The target is a PD(D/E)XK endonuclease domain-containing protein, part of a large superfamily of nuclease-like folds, and the chain shown may be one domain of it. The binder is a nanobody of 118 residues. Every structure here is a computed model, and every verdict comes from a predicted interface score, not from a measured affinity.

Target sequence: MIYHDRGAASELFAASQFAGRGYQVYFPAMTQSKSDFIAEVDGVLKKVQVKTGCRFNPKYPHLLQIRLGGCGRTRYSKGYFDLLVIVKGTRMWVIPTDVVDITQCSMSFATENVSGRKLKVDLTQYEWRTQWPRL

Starting nanobody: QVQLQESGGGLVQPGGSLRLSCAASGSISSFDLMGWYRQVPGKERELVATIASNGTAIFADSARGRFTISRGNAKNTVYLQMNNLKPEDTAVYYCWSFSLRRGFAFTWGQGTQVTVSS

In silico complex, binder last:
Amino acid sequence: MIYHDRGAASELFAASQFAGRGYQVYFPAMTQSKSDFIAEVDGVLKKVQVKTGCRFNPKYPHLLQIRLGGCGRTRYSKGYFDLLVIVKGTRMWVIPTDVVDITQCSMSFATENVSGRKLKVDLTQYEWRTQWPRL
Amino acid sequence: QVQLQESGGGLVQPGGSLRLSCAASGSISSFDLMGWYRQVPGKERELVATIASNGTAIFADSARGRFTISRGNAKNTVYLQMNNLKPEDTAVYYCWSFSLRRGFAFTWGQGTQVTVSS
């Protein structure tokens, strides 16, 4: 398994996809090692948290896992951010945090329709097609 | 006025290799992201590979394991090494760049044809 957890690269990639859709993107003036951004979506400012998805179980290639906070150390409170963005390769999912529990240590997600098995969170409806806007 | 210039396209047989180059000109001296997308006529553009200023690369599943992306010593050039090429890799390949400066500027080139055929 090739590990591609590149926090800064995933954050830049996500920001570029929001910007490419015409949303304004704002980065914090006081830079942290992990930069989050704010996106203005249809006139509403949304706090965006970006996570890089990982495949931990090769038996289930459609399953991604992300860490939310420092598993057993610091956890997010409800409302800590508005959009959870997951990046894996050139695929990206944008998930409103009112449909997922961001207070848990980690989450596992299905990236494909999976016949005969139910997963806790199904990402297929939240996938953004990652391509640049027309010229 | 930034322009991107692609080179290195051409005709190659299945299993062969090509190296694409993209050089930025004009006033911009750094990019936050640079990369490649491709387009088969009549189909939508597909992101192939991206490299951040720190050298971190992101690949589409179709490219992973066969393609590598790197930045040149001048830091305004990007290379796409394409190995084990297949007929489905036939497309026009476009270089693109993204910068956070001055309101999130995108720039893309004119394209270079890659044809994989026996």

Residues are counted straight along each chain, not by an antibody numbering scheme.

The site centres on a target helix that offers A9, L12, F13, S16, A19 and G20, a mostly small or nonpolar surface. Beside it lie a loop with G89 and T90, the nonpolar V25 and F27, and a stretch near the C-terminus with R129, W132 and L135. In the starting model, the nanobody's CDR1 reaches L12 through D32 and L33. CDR2 covers A9, F13, G89 and T90 through A52, T56 and I58. CDR3 brings F98, L100, F104 and F106 to the helix and its neighbours. Framework residue E44 adds a salt bridge to the target's R129. This starting design is the first baseline.

### Mutant 1: W96F and F106G

Both changes are in CDR3. W96 has no steady contact with the target, while F106 lies against the target's S16, A19, G20 and W132. How much does that aromatic ring matter?

The double mutant is inferior by the score, and the baseline stays. The model doesn't settle on a trustworthy binding arrangement, so there are no new contacts to read. Glycine has no side chain to replace the phenylalanine's nonpolar surface, which is a plausible reason, but W96F came along and its share is unknown.

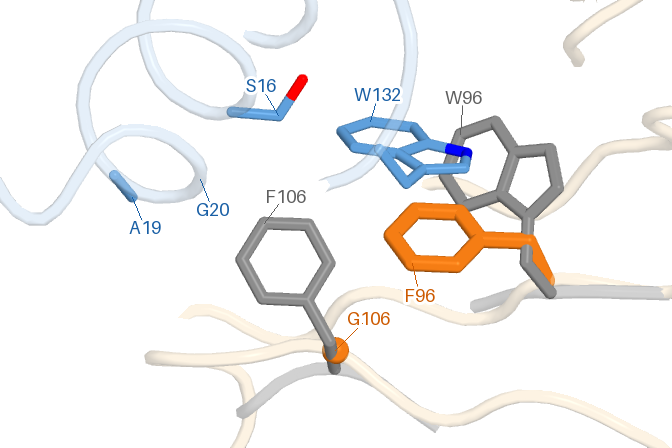
Close-up of F106G and W96F laid onto the baseline's pose, with the old side chains gray, the new ones orange, and the target's S16, A19, G20 and W132 blue. In every panel, a dashed line is a polar contact in that particular model; the text follows the consensus of the predictions, so the two can differ.

### Mutant 2: D32I and L100E

D32, in CDR1, touches the target's L12. L100, in CDR3, sits between L12 and F27. One change removes a negative charge and the other adds one.

Predicted binding is greatly reduced, so the baseline is unchanged. Again the modelled placement is too uncertain to give contacts. Glutamate's charge is probably a poor match for nonpolar L12 and F27, though the pair can't separate that from the loss of D32.

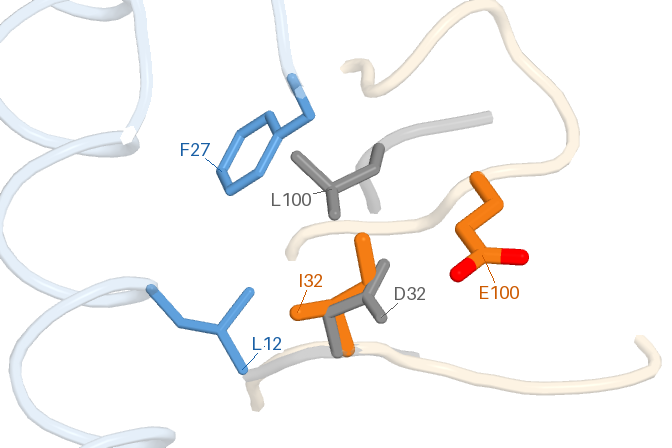
Close-up of L100E and D32I laid onto the baseline's pose, with the target's L12 and F27 drawn.

### Mutant 3: L33W

This is a single change in CDR1. L33 rests against the target's L12, and tryptophan keeps the position nonpolar while making it much larger.

The mutant underperforms the baseline in silico by a wide margin and is dropped. No reliable docked arrangement comes out of the prediction. Since tryptophan is also nonpolar, its bulk is the likelier problem.

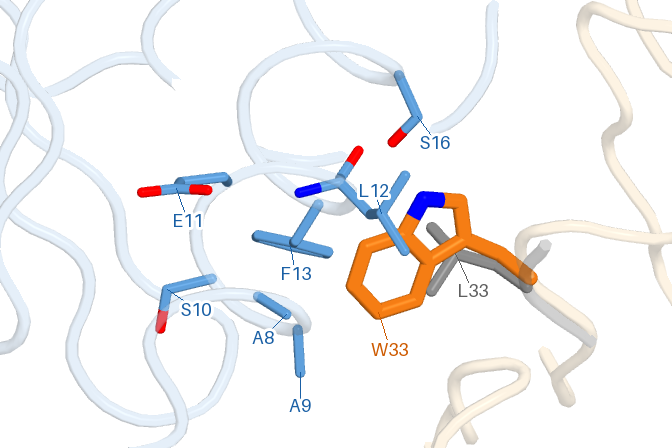
Close-up of L33W laid onto the baseline's pose, with the target's A8, A9, S10, E11, L12, F13 and S16 drawn.

### Mutant 4: L33I and F59Y

L33 appears again, still touching L12, now with a gentler replacement. F59, in CDR2, makes only marginal contact with the target's G89 and T90, and tyrosine adds a hydroxyl to its ring.

Predicted affinity falls, and the baseline holds. The mutant's position on the target is left unresolved. Both changes are chemically mild, and nothing in the contacts explains the drop or says which one causes it.

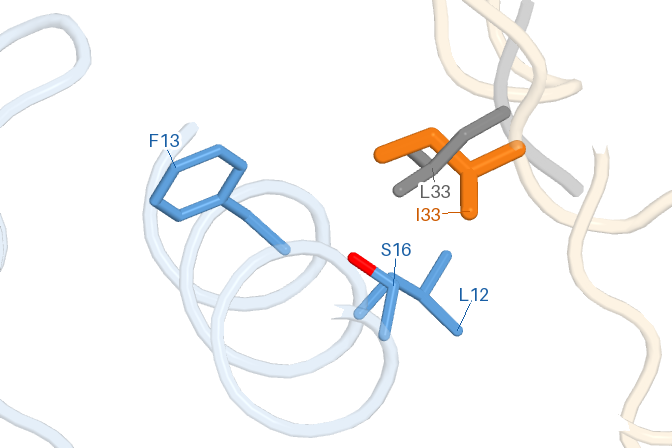
Close-up of L33I, with the target's L12, F13 and S16 drawn.

### Mutant 5: L33R and F106L

L33 still contacts L12, and F106 still covers S16, A19, G20 and W132 on the target. Here CDR1 gains a positive charge while CDR3 trades an aromatic ring for a smaller aliphatic side chain.

By the score this mutant is far inferior, so neither change is kept. The interface can't be read with any confidence. A charged arginine facing nonpolar L12 is a reasonable suspect, but F106L may contribute too.

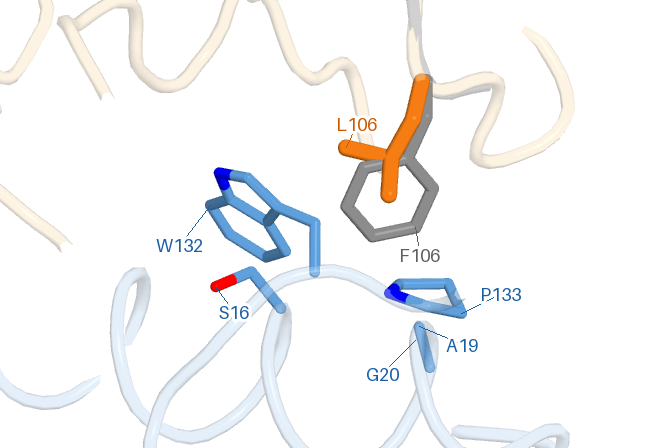
Close-up of F106L laid onto the baseline's pose, with the target's S16, A19, G20, W132 and P133 drawn.

### Mutant 6: L33N

This change stands alone. It replaces L33, the neighbour of the target's L12, with a smaller, polar, uncharged residue.

The baseline outperforms it in silico by a large margin. As there is no dependable model of the complex, the evidence is the score alone. Asparagine's polarity probably suits the nonpolar L12 badly, and no second change clouds the result.

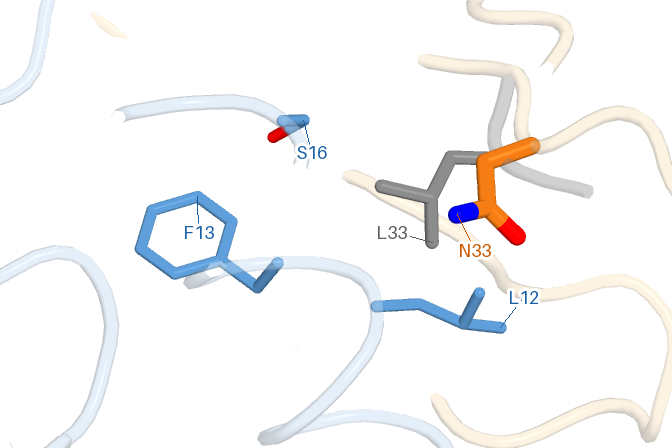
Close-up of L33N laid onto the baseline's pose, with the target's L12, F13 and S16 drawn.

### Mutant 7: A52Y and T56V

Both positions are in CDR2, and both A52 and T56 touch the target's A9. Tyrosine adds a large aromatic ring with a hydroxyl, and valine swaps a polar group for a nonpolar one.

Predicted binding is improved, and this mutant becomes the new baseline, carrying Y52 and V56. Y52 now touches A9 and L12 and hydrogen-bonds to the backbone of A9, while V56 has no steady contact. The whole pose shifts: L33 gains F13, Y37 gains a hydrogen bond to Q17 and F98 gains L12, while R45 loses L135 and I58 loses A9 and F13. Tyrosine's extra size and polar group may help, but the two changes aren't tested apart.

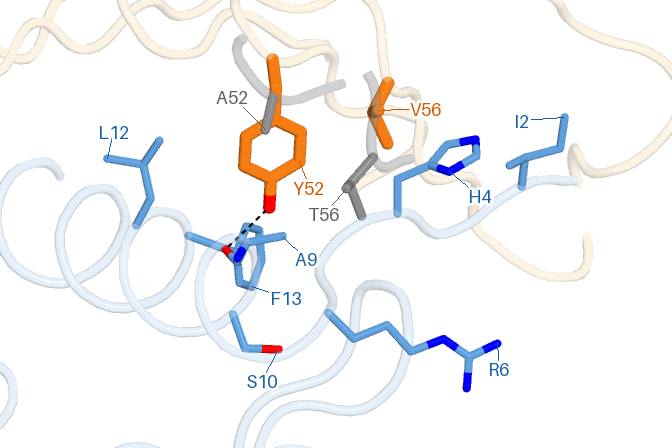
Close-up of A52Y and T56V, with the target's I2, H4, R6, A9, S10, L12 and F13 drawn.

### Mutant 8: D32K and F106I

On the new baseline, D32 still touches L12, and F106 covers the target's S16, A19 and G20. Lysine reverses the charge at 32, and isoleucine makes 106 aliphatic.

Predicted affinity falls sharply, and the baseline stays. The model gives no firm placement for the nanobody, so the contacts can't explain the loss or assign it to either change.

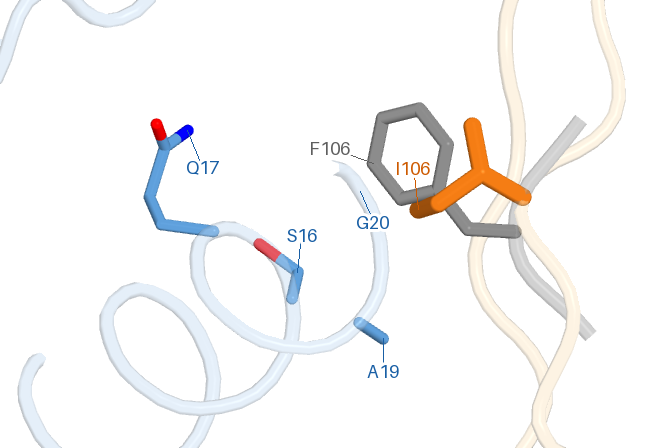
Close-up of F106I, with the target's S16, Q17, A19 and G20 drawn.

### Mutant 9: L33I, L100V and F106P

L33 now touches both L12 and F13, L100 touches L12 and F27, and F106 touches S16, A19 and G20. All three replacements are nonpolar.

The triple mutant is far inferior by the score and isn't carried forward. This time the contacts are readable, and each position loses one: I33 keeps L12 but not F13, V100 keeps F27 but not L12, and P106 keeps A19 and G20 but not S16. Thinner nonpolar coverage probably contributes, with no way to rank the three.

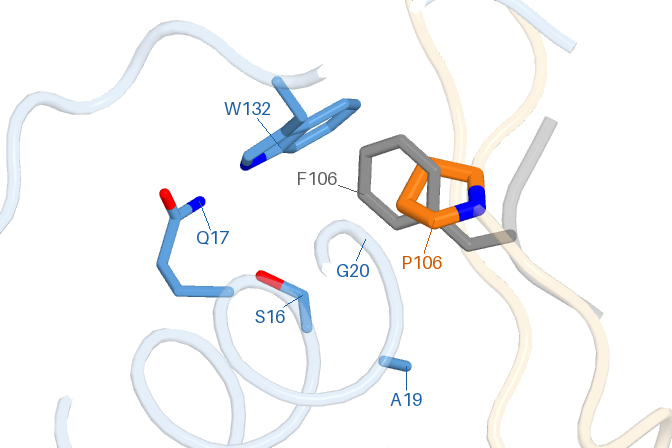
Close-up of F106P, with the target's S16, Q17, A19, G20 and W132 drawn.

### Mutant 10: A57Y

A57 is in CDR2 and has no steady contact with the target. Can a large aromatic side chain find one?

Predicted binding is essentially unchanged, and the baseline keeps A57. Y57 makes no steady contact either, and the only gain is elsewhere, where Y37 now rests against Q17. The position probably points away from anything useful.

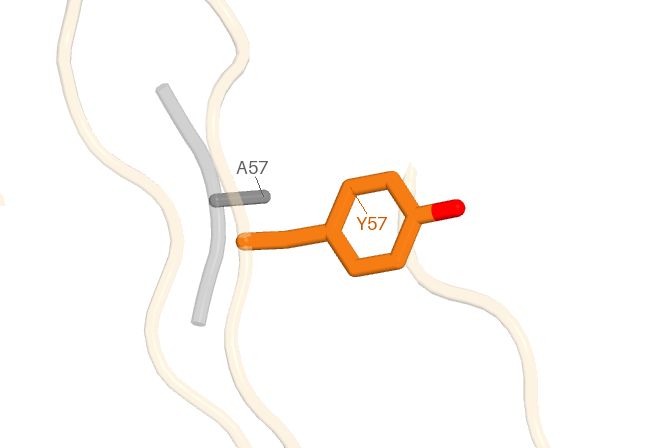
Close-up of A57Y, where no target residue is close enough to be drawn.

### Mutant 11: I58F

I58, also in CDR2, touches the target's G89 in the current baseline. Phenylalanine is larger and aromatic.

This mutant is superior by the score, and F58 joins the baseline. F58 still touches G89, and the binder's T50 gains contact with F13. The listed contacts change little, so the benefit is only partly explained; more nonpolar surface at 58 is the likely source.

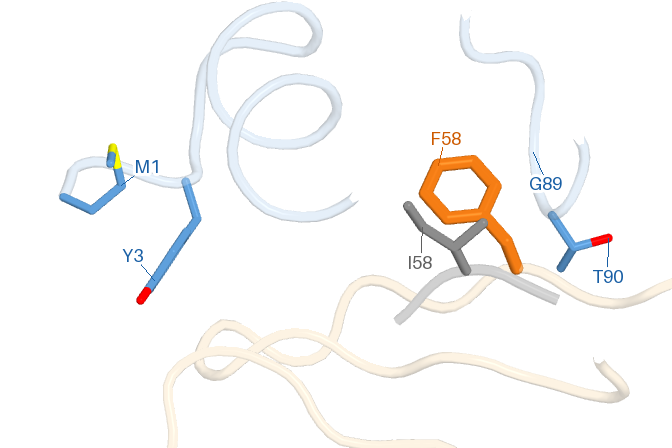
Close-up of I58F, with the target's M1, Y3, G89 and T90 drawn.

### Mutant 12: L33M, Y52A and F106I

L33 touches L12 and F13. Y52 touches A9 and L12 and hydrogen-bonds to the backbone of A9; the change returns it to the starting alanine. F106 covers S16, A19, G20 and W132.

The mutant outperforms the baseline in silico, and all three changes carry forward. M33 keeps both L12 and F13, A52 keeps only A9, and I106 keeps only G20. The pose shifts again: N54 gains a hydrogen bond to the backbone of D5, and V56 reaches H4 and R6, while E44 loses R129 and F98 loses L12. The new CDR2 contacts may outweigh what is lost, but no single change can claim the gain.

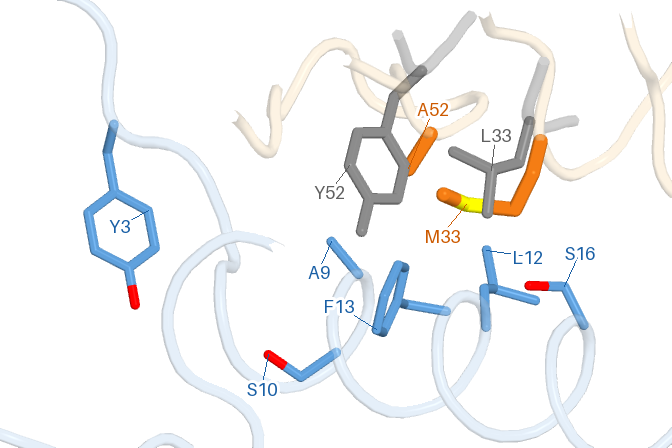
Close-up of L33M and Y52A, with the target's Y3, A9, S10, L12, F13 and S16 drawn.

### Mutant 13: T50D

T50, in CDR2, lies against the target's F13. Aspartate is similar in size but negatively charged.

Predicted binding is greatly reduced, and T50 stays. No credible arrangement of the complex emerges. With size nearly constant, the charge beside an aromatic ring is the likely fault.

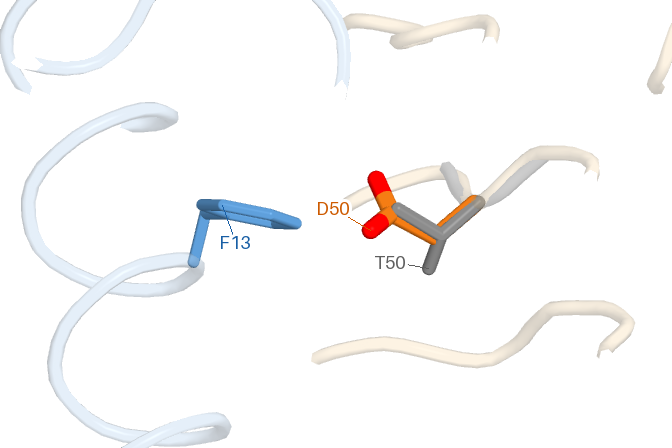
Close-up of T50D laid onto the baseline's pose, with the target's F13 drawn.

### Mutant 14: F58H, F98Y and L100I

F58 now touches A9, S10, F13, V87 and G89. F98 touches A15, S16 and A19, and L100 touches F27.

The mutant is far inferior by the score, so the baseline is unchanged. Y98 and I100 keep their predecessors' contacts, but H58 keeps only A9 and G89. V56 also gives up H4 for M1 and D5. Histidine is more polar than phenylalanine, which probably suits this nonpolar patch less well, though the other two changes can't be cleared.

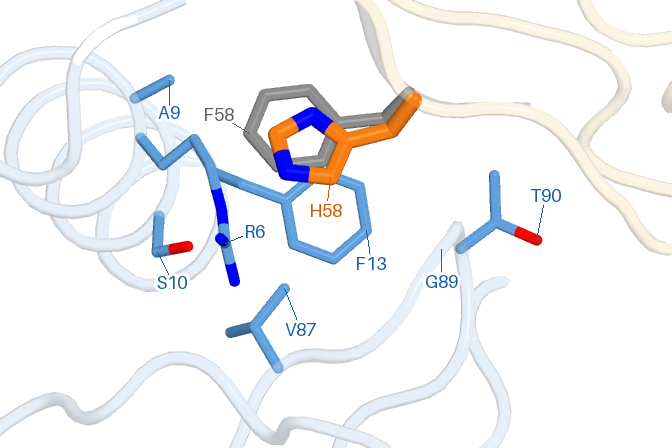
Close-up of F58H, with the target's R6, A9, S10, F13, V87, G89 and T90 drawn.

### Mutant 15: T50K

T50 still touches F13. Lysine is longer and positively charged.

The mutant falls far below the baseline in predicted affinity and is rejected. The prediction can't place it reliably. Like the aspartate, lysine puts a charge near F13, which is probably unfavourable whatever its sign.

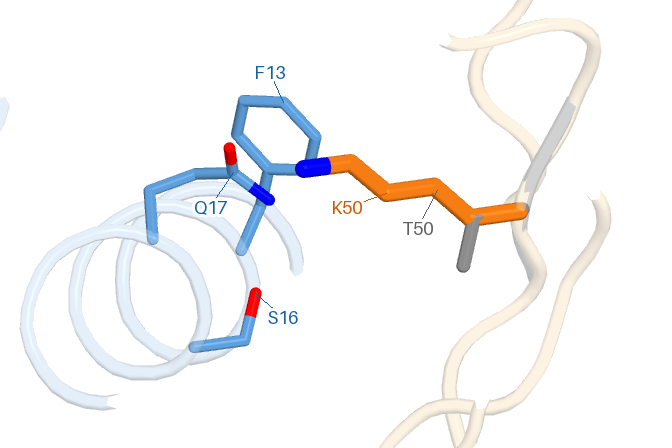
Close-up of T50K laid onto the baseline's pose, with the target's F13, S16 and Q17 drawn.

### The final design

The best design is mutant 12, which is far superior to the start by the score and has a confidently predicted interface. It differs from the start by L33M, T56V, I58F and F106I.

Final sequence: QVQLQESGGGLVQPGGSLRLSCAASGSISSFDMMGWYRQVPGKERELVATIASNGVAFFADSARGRFTISRGNAKNTVYLQMNNLKPEDTAVYYCWSFSLRRGFAITWGQGTQVTVSS

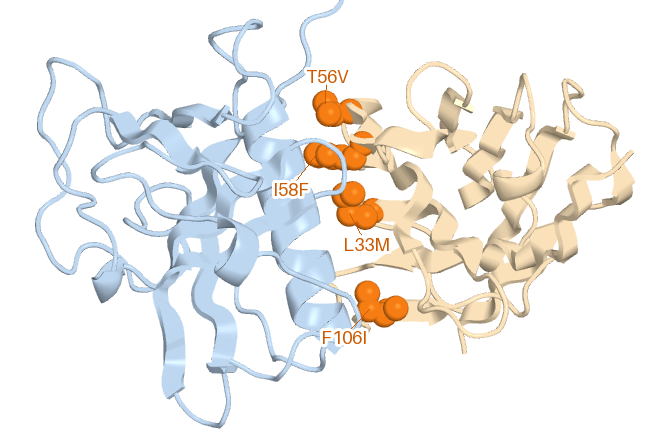
The whole final complex, with the target pale blue, the binder pale orange, and the side chains that differ from the start shown as orange spheres.

### What this target wants from a binder

The predictions favor a nonpolar CDR1 and CDR2 surface against the target's A9, L12 and F13. At 33, a flexible, medium-sized nonpolar side chain looks best: leucine works, and methionine is part of the best design. Tryptophan and asparagine each fail alone, and arginine and isoleucine appear only in losing combinations.

At 58, phenylalanine beats isoleucine in a clean test, and in the final model it spans A9, S10, F13, V87 and G89. At 50, keep the small, uncharged threonine, since either charge is heavily penalized. Position 52 is less settled, because both tyrosine and alanine arrive in winning combinations. V56 and N54 add contacts at H4, R6 and D5 in the final pose, and 57 appears indifferent.

In CDR3, F98 against A15, S16 and A19 and L100 against F27 are worth keeping, as every mutant that alters them loses, though never as a single change. Position 106 depends on its context: isoleucine is in one losing and one winning combination, while glycine, leucine and proline appear only in losing ones. D32 is also best left alone, with the same doubt. Above all, avoid placing new charges against L12, F13 or F27.